Q: The target is an EVE domain-containing protein from a Dehalococcoidia bacterium: MKSSPDQKPHCYFAVFGNPHTPGHVHVEEGGYGHKNLPEDLLQGDLLLLYCTGTYAKYQRSVPGFGIVSEVSKEFKKFKYDYFPFKIPLPLEYIRFQLTNQDLDKLSNIRFDSYWFFRISNESFSSVMRGALLSSNKNVF

The starting nanobody, numbered sequentially along its chain, is: QVQLQESGGGLVQPGGSLRLSCAASGTILSYFANGWYRQAPGKERELVASINSNGRTRYAESVEGRFTISRDNVKNTLYLQMNSLKPEDTAMYYCRDPLTGSWGQGTQVTVSS

The predicted pose of the binder on its target:
């Protein structure tokens, strides 16, 4: 029996606070440690990389997305390849794109324990569709 | 540069209907999420309705069942159909592109006997 068919990647929202706080990182660095690393996080999974209001450069926005390249459950760390958007996606745009369930989860990010959570493929695809199409100037 | 121009406001009696339009240039509305906001005198702007890039709509509780947001991709225009209007719907109505933060100039809706 051959291995199962290709797994669909899971999608996550990963939250970044002020990168000058000890233990925090810049979103472009492509990884960090997190005590609440999702149990189901795997290489190839997709990330929306959200920067909070304390992240001055990207205040309340998603400047890019990530593709998970390495997961260490033992050390509670992961790495990802970073793909910037042409412009950082503002929180208001993100809120319009998320499903109601994922929007509800986003309301809890004021608590650090909610800074890495699963989102639906619908939410991820909605954000990506607008972001990718907006990166090209449209002359129609 | 994204530009948004609202139209279709006016004076109507309670129970009446209006259709607001927001013509967009410098962007393609069907690619993004867009919303209608309103601001009554002395109050903060509030989200009335939104439509995302997949066409999913959301409404404020106060207007659900009476208002319908839609988008015409050929005309690149966002609409708000407002039925069963009440005096409480009196406000300046704005369309907004949250990706760029652009606002239109607004169109006044006044519901009065």
């Amino acid at each position: 029996m051959k291995s199962s068919p290709d797994q669909k990647p899971h999608c996550y929202f990963a939250v970044f606070g002020n990168p000058h706080t000890p233990g925090h990182v810049h979103v472009e660095e492509g990884g960090y440690g997190h005590k609440n690393l999702p149990e189901d996080l795997l290489q190839g999974d997709l990330l929306l990389l959200y920067c909070t209001g304390t992240y001055a450069k990207y205040q309340r926005s998603v400047p890019g997305f990530g593709i998970v390249s390495e997961v260490s459950k033992e050390f509670k760390k992961f790495k990802y390849d970073y793909f910037p958007f042409k412009i950082p996606l503002p929180l208001e745009y993100i809120r319009f794109q998320l499903t109601n369930q994922d929007l509800d989860k986003l309301s809890n990010i004021r608590f650090d324990s909610y800074w890495f959570f699963r989102i639906s493929n619908e939410s991820f695809s909605s954000v990506m569709r607008g972001a990718l199409l907006s990166s090209n100037k449209n002359v129609f | 540069q994204v530009q948004l121009q609202e139209s279709g406001g006016g004076l109507v009696q309670p129970g009446g209907s209006l259709r607001l339009s927001c013509a967009a240039s410098g962007t393609i509305l069907s690619y993004f999420a867009n919303g209608w906001y309103r601001q009554a005198p002395g109050k903060e702007r509030e989200l009335v309705a939104s439509i995302n890039s997949n066409g999913r709509t959301r409404y404020a509780e106060s207007v659900e069942g009476r208002f319908t947001i839609s988008r015409d991709n050929v005309k690149n225009t966002l609409y708000l159909q407002m039925n069963s209007l009440k005096p409480e719907d009196t406000a300046m109505y704005y369309c907004r592109d949250p990706l760029t933060g652009s606002w239109g100039q607004g169109t006044q809706v006044t519901v009065s006997s």

A: All structures and binding effects here are model predictions, and experiments might show otherwise.

Q: The first mutant changes the binder's phenylalanine 32 to leucine and glycine 35 to arginine. Phe32, in CDR1, rests against the target's Gly130 and Ser134, while Gly35 grazes its Phe96. What happens?

A: Predicted binding is far weaker, and no reliable pose emerges. Arginine may crowd Phe96, though the lost ring could also matter.

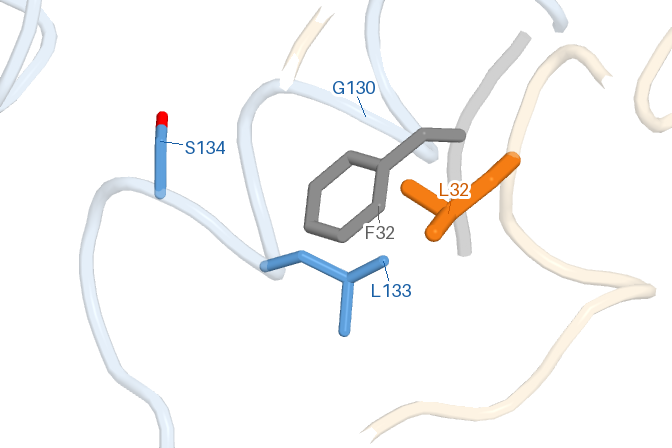
Phenylalanine 32 to leucine near target Gly130, Leu133 and Ser134, with the old side chain gray, the new one orange and the target blue. Dashes in these pictures mark polar contacts in a single prediction; only those that persist from model to model count as bonds in the text.

Q: What about tyrosine 31 to asparagine with proline 98 to valine? Tyr31 touches target Leu133, and Pro98, in CDR3, sits against target Glu92, Tyr93 and Phe96.

A: This mutant is predicted to bind better and becomes the current lead. Both new residues keep those partners, and binder Asn52 gains a hydrogen bond to the target's Phe96 backbone. Compact valine plausibly suits the aromatic patch, but neither edit can be credited alone.

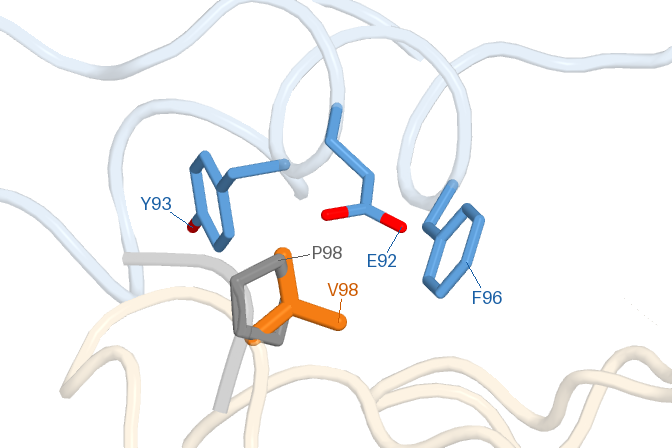
Proline 98 to valine beside target Glu92, Tyr93 and Phe96.

Q: Next come asparagine 34 to phenylalanine and glycine 101 to glutamine. Asn34 only brushes target Phe96, and Gly101 has no lasting contact.

A: The pair outperforms the current lead in silico and is carried forward. Phe34 still only brushes Phe96, but Gln101 reaches target Pro90, and binder Phe32 picks up target Lys137. The broader contact may explain the gain.

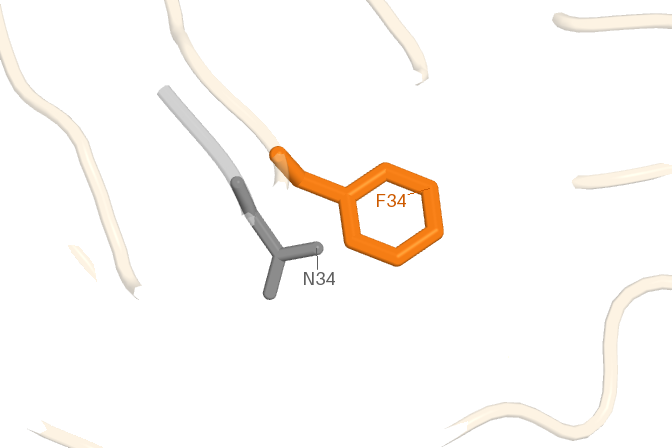
Asparagine 34 to phenylalanine, with no target residue close enough to draw.

Q: And phenylalanine 32 to methionine with arginine 58 to tyrosine? Phe32 now touches target Gly130, Leu133, Ser134 and Lys137. Arg58, in CDR2, hydrogen bonds to the target's Asn100 and the backbone of Arg95 and Leu98, and leans on Leu103.

A: The mutant is inferior by the score. Neither replacement holds a steady contact, and binder Arg56 loses its salt bridge to target Glu122. Tyrosine probably cannot match arginine's several hydrogen bond donors, nor flexible methionine the ring's flat surface.

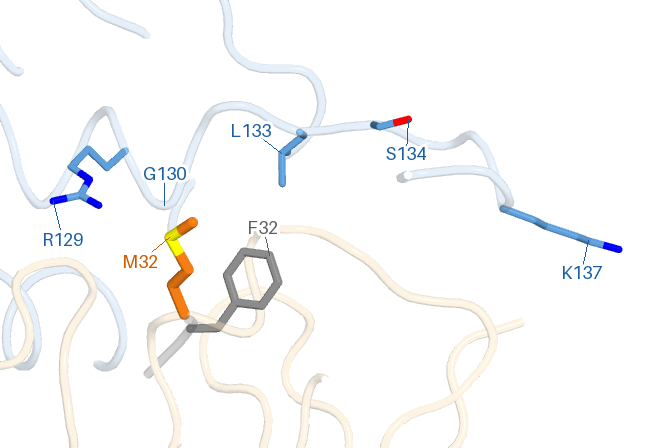
Phenylalanine 32 to methionine near target Arg129, Gly130, Leu133, Ser134 and Lys137.

Q: How about serine 30 to glutamine and arginine 96 to threonine? Ser30 has no stable partner, and the binder's Arg96 forms a salt bridge with target Glu92.

A: These edits are predicted to impair binding greatly, leaving the pose uncertain. Short, neutral threonine cannot make that salt bridge, which is the likelier cause.

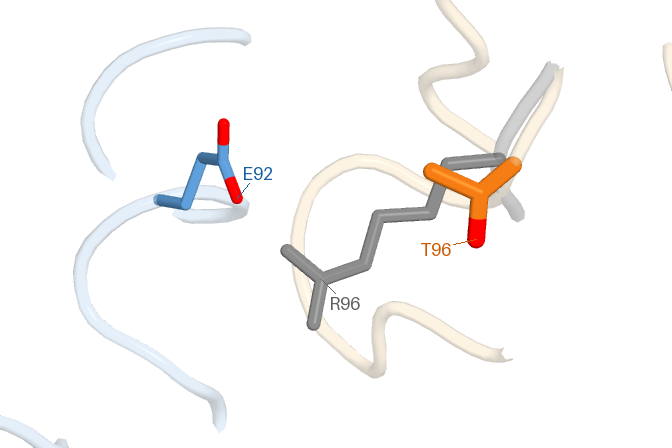
Arginine 96 to threonine, overlaid on the earlier design's pose beside target Glu92.

Q: Suppose we change valine 98 to tyrosine and glutamine 101 to histidine. Val98 lies against target Glu92, Tyr93 and Phe96, and Gln101 against Pro90.

A: That mutant is predicted to bind much worse, with no dependable placement. Tyrosine may be too bulky for valine's space, although histidine could contribute.

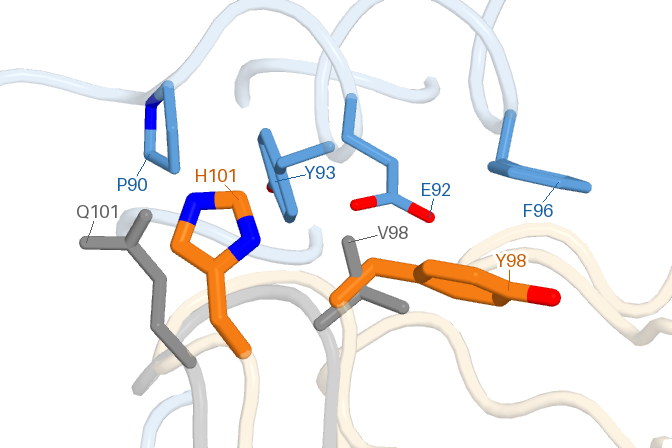
Valine 98 to tyrosine and glutamine 101 to histidine near target Pro90, Glu92, Tyr93 and Phe96.

Q: What of arginine 58 to asparagine with glutamine 101 to glycine? Arg58 bonds to the target's backbone and Asn100, and Gln101 touches its Pro90.

A: It underperforms by a wide margin in silico. Asn58 hardly reaches Asn100, Gly101 loses Pro90, and binder Phe32 leaves target Gly130 and Lys137. Asparagine is polar but seems too short for arginine's role.

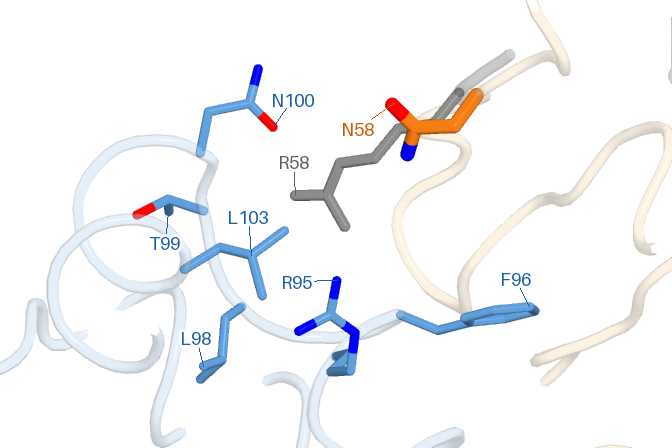
Arginine 58 to asparagine near target Arg95, Phe96, Leu98, Asn100 and Leu103.

Q: In CDR2, what follows from serine 50 to arginine and serine 53 to lysine? Ser50 touches target Phe96, and Ser53 hydrogen bonds to target Gln97 through backbone and side chain.

A: Predicted binding is much weaker, and the complex cannot be modelled with confidence. Long, charged side chains probably fit poorly where small serines approach the target closely.

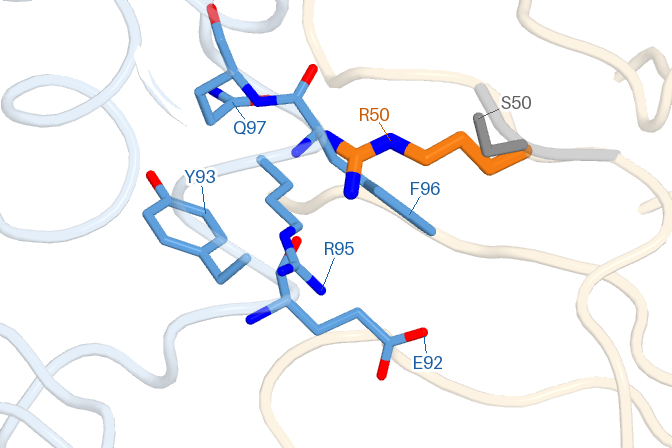
Serine 50 to arginine, overlaid on the earlier design's pose near target Glu92, Tyr93, Arg95, Phe96 and Gln97.

Q: Take arginine 58 to isoleucine and glutamine 101 to tryptophan. The old residues hold the target's Arg95 to Leu103 stretch and its Pro90, respectively.

A: The result is far inferior by the score, without a trustworthy pose. Isoleucine's side chain offers no hydrogen bonds, and tryptophan's bulk may add to the cost.

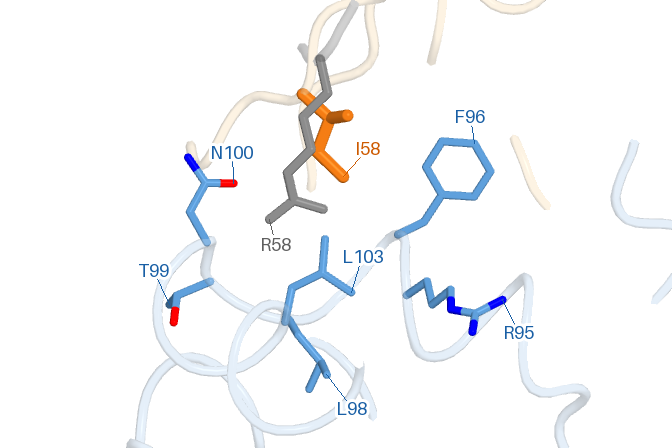
Arginine 58 to isoleucine near target Arg95, Phe96, Leu98, Asn100 and Leu103.

Q: And asparagine 31 to proline with arginine 58 to alanine? Asn31 touches target Leu133, and Arg58 has the same hydrogen bond network.

A: This mutant is predicted to bind worse. Pro31 keeps Leu133 while Ala58 makes no steady contact, pointing to the lost arginine. The contacts don't explain why the drop is smaller than with asparagine at 58.

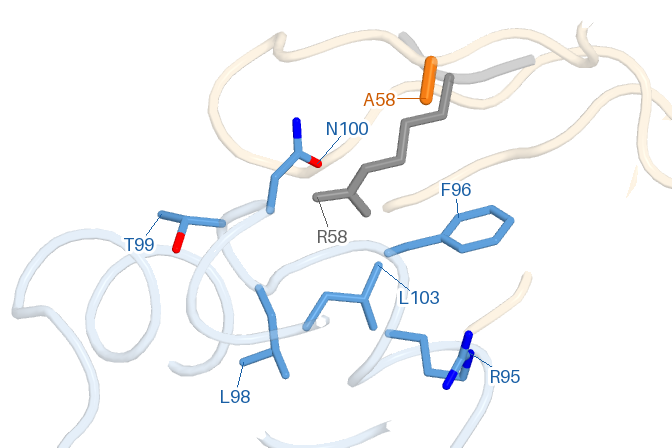
Arginine 58 to alanine near target Arg95, Phe96, Leu98, Asn100 and Leu103.

Q: What about arginine 56 to lysine and valine 98 to lysine? Arg56 pairs with target Glu122 and bonds to the target's Leu98 backbone. Val98 meets target Glu92, Tyr93 and Phe96.

A: The pair underperforms severely in silico, and its pose is unresolved. Position 56 keeps its charge, so the stronger suspect is a long, charged lysine against the aromatic rings, despite nearby Glu92.

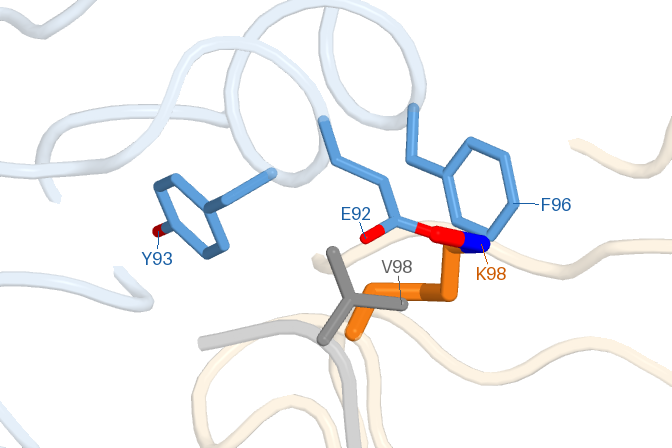
Valine 98 to lysine beside target Glu92, Tyr93 and Phe96.

Q: With those same starting contacts, what do arginine 56 to leucine and valine 98 to proline do?

A: They are predicted to improve binding, and this mutant becomes the current lead. Leu56 gives up the salt bridge and rests on target Asn100, while Pro98 keeps valine's partners. Binder Phe32 trades target Ser134 and Lys137 for Tyr93 and Arg129, and the backbone of binder Asn31 bonds to Arg129. Better seating of CDR1 may be responsible. Since swaps in both directions at 98 accompany gains, neither proline nor valine is clearly preferred.

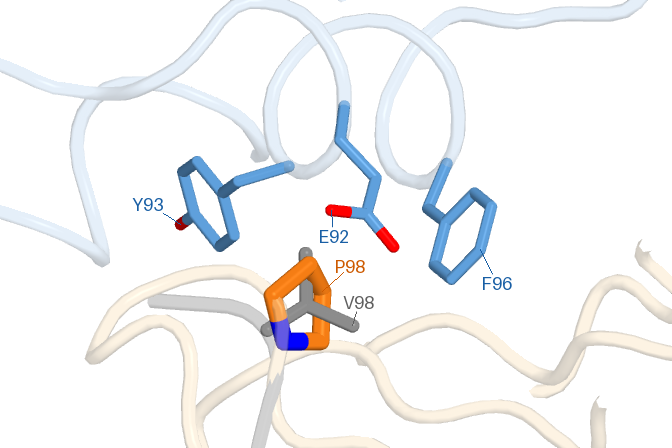
Valine 98 to proline beside target Glu92, Tyr93 and Phe96.

Q: Now consider phenylalanine 32 to valine and threonine 100 to glutamine. Phe32 contacts target Tyr93, Arg129, Gly130, Leu132 and Leu133, and Thr100 touches Leu133.

A: Predicted binding is weaker. Val32 reaches only target Ser134, and binder Asn31 loses its bond to Arg129. Gln100 gains hydrogen bonds to target Ser135, but these apparently cannot offset the ring's broad packing.

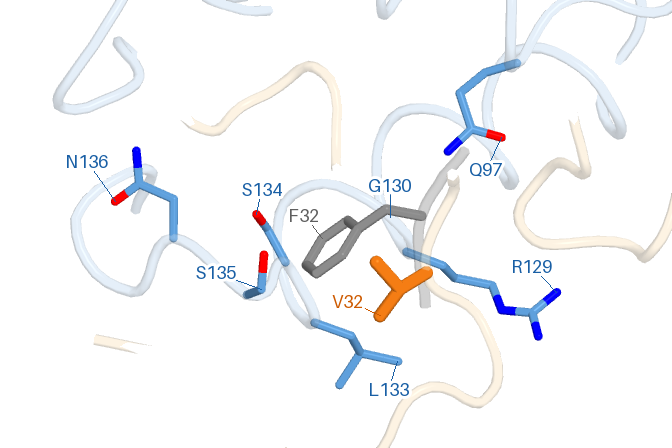
Phenylalanine 32 to valine near target Gln97, Arg129, Gly130, Leu133 and Ser134.

Q: How do arginine 58 to glycine and leucine 99 to lysine fare? Arg58's bonds now include the backbone of target Phe96 and Thr99. Leu99 lies on target Tyr93, Gly130 and Leu133.

A: They are predicted to impair binding sharply. Gly58 holds no steady contact. Lys99 keeps Tyr93 and bonds to Gly130's backbone but loses Leu133. Removing arginine's network and putting charge on a nonpolar patch may both hurt.

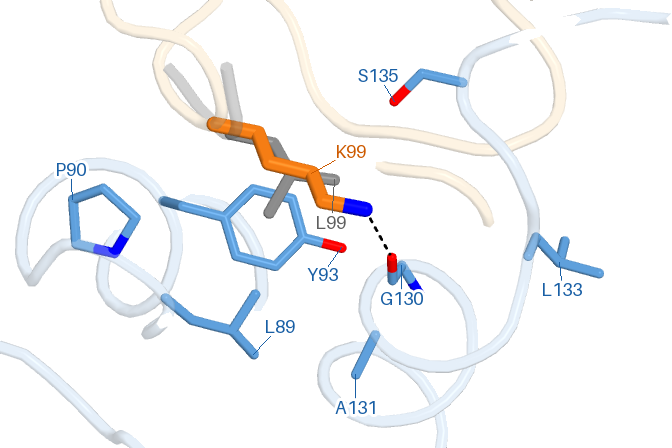
Leucine 99 to lysine near target Pro90, Tyr93, Gly130 and Leu133.

Q: And serine 53 to glycine with arginine 58 to glutamine? Ser53 bonds to target Gln97 and touches Arg129, while Arg58 has that extended network.

A: The mutant is inferior by the score. Gly53 loses the Gln97 bonds and only skims Arg129. Gln58 retains just the backbone bonds to target Arg95 and Leu98, so it seems only a partial substitute.

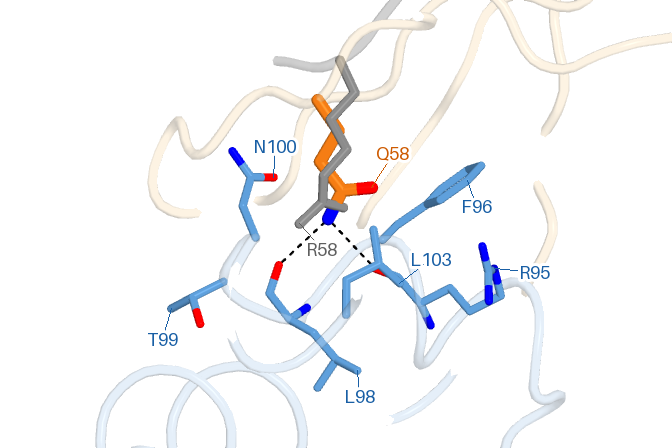
Arginine 58 to glutamine near target Arg95, Phe96, Leu98, Asn100 and Leu103.

Q: Which design is best overall?

A: The current lead, which carries tyrosine 31 to asparagine, asparagine 34 to phenylalanine, arginine 56 to leucine and glycine 101 to glutamine, with Pro98 restored. It is predicted to bind far better than the start, with a confidently modelled interface: QVQLQESGGGLVQPGGSLRLSCAASGTILSNFAFGWYRQAPGKERELVASINSNGLTRYAESVEGRFTISRDNVKNTLYLQMNSLKPEDTAMYYCRDPLTQSWGQGTQVTVSS

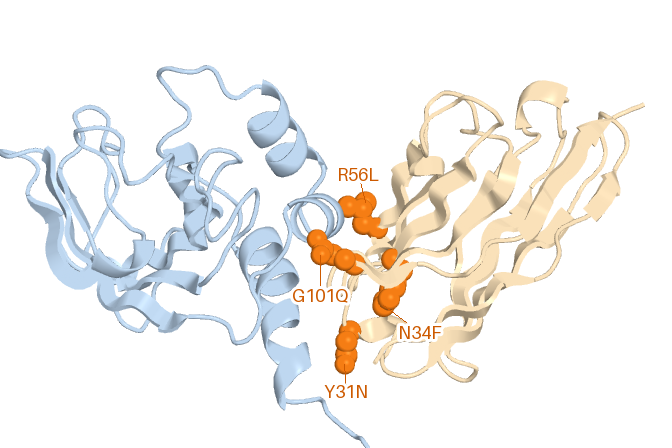
The whole final complex, with the target pale blue, the binder pale orange and side chains that differ from the start as orange spheres.

Q: What does this target want from a binder?

A: The predictions favor enclosing the target's helical Phe96 with binder Ala33, Tyr37, Leu47, Ser50 and a compact proline or valine at 98. Around that core, they favor an aromatic ring at 32 and leucine at 99 against the patch formed by target Tyr93, Gly130 and Leu133. The polar anchors are binder Arg58 along the target's backbone, Arg96 paired with target Glu92, and Ser53 bonded to target Gln97. The salt bridge from position 56 appears dispensable.

They disfavor replacing Arg58, Phe32 or Arg96, and putting bulky or charged side chains at 35, 50, 53 or 98, or lysine at 99. Because every mutant pairs two edits, each preference remains an inference, best supported for Arg58 and Phe32.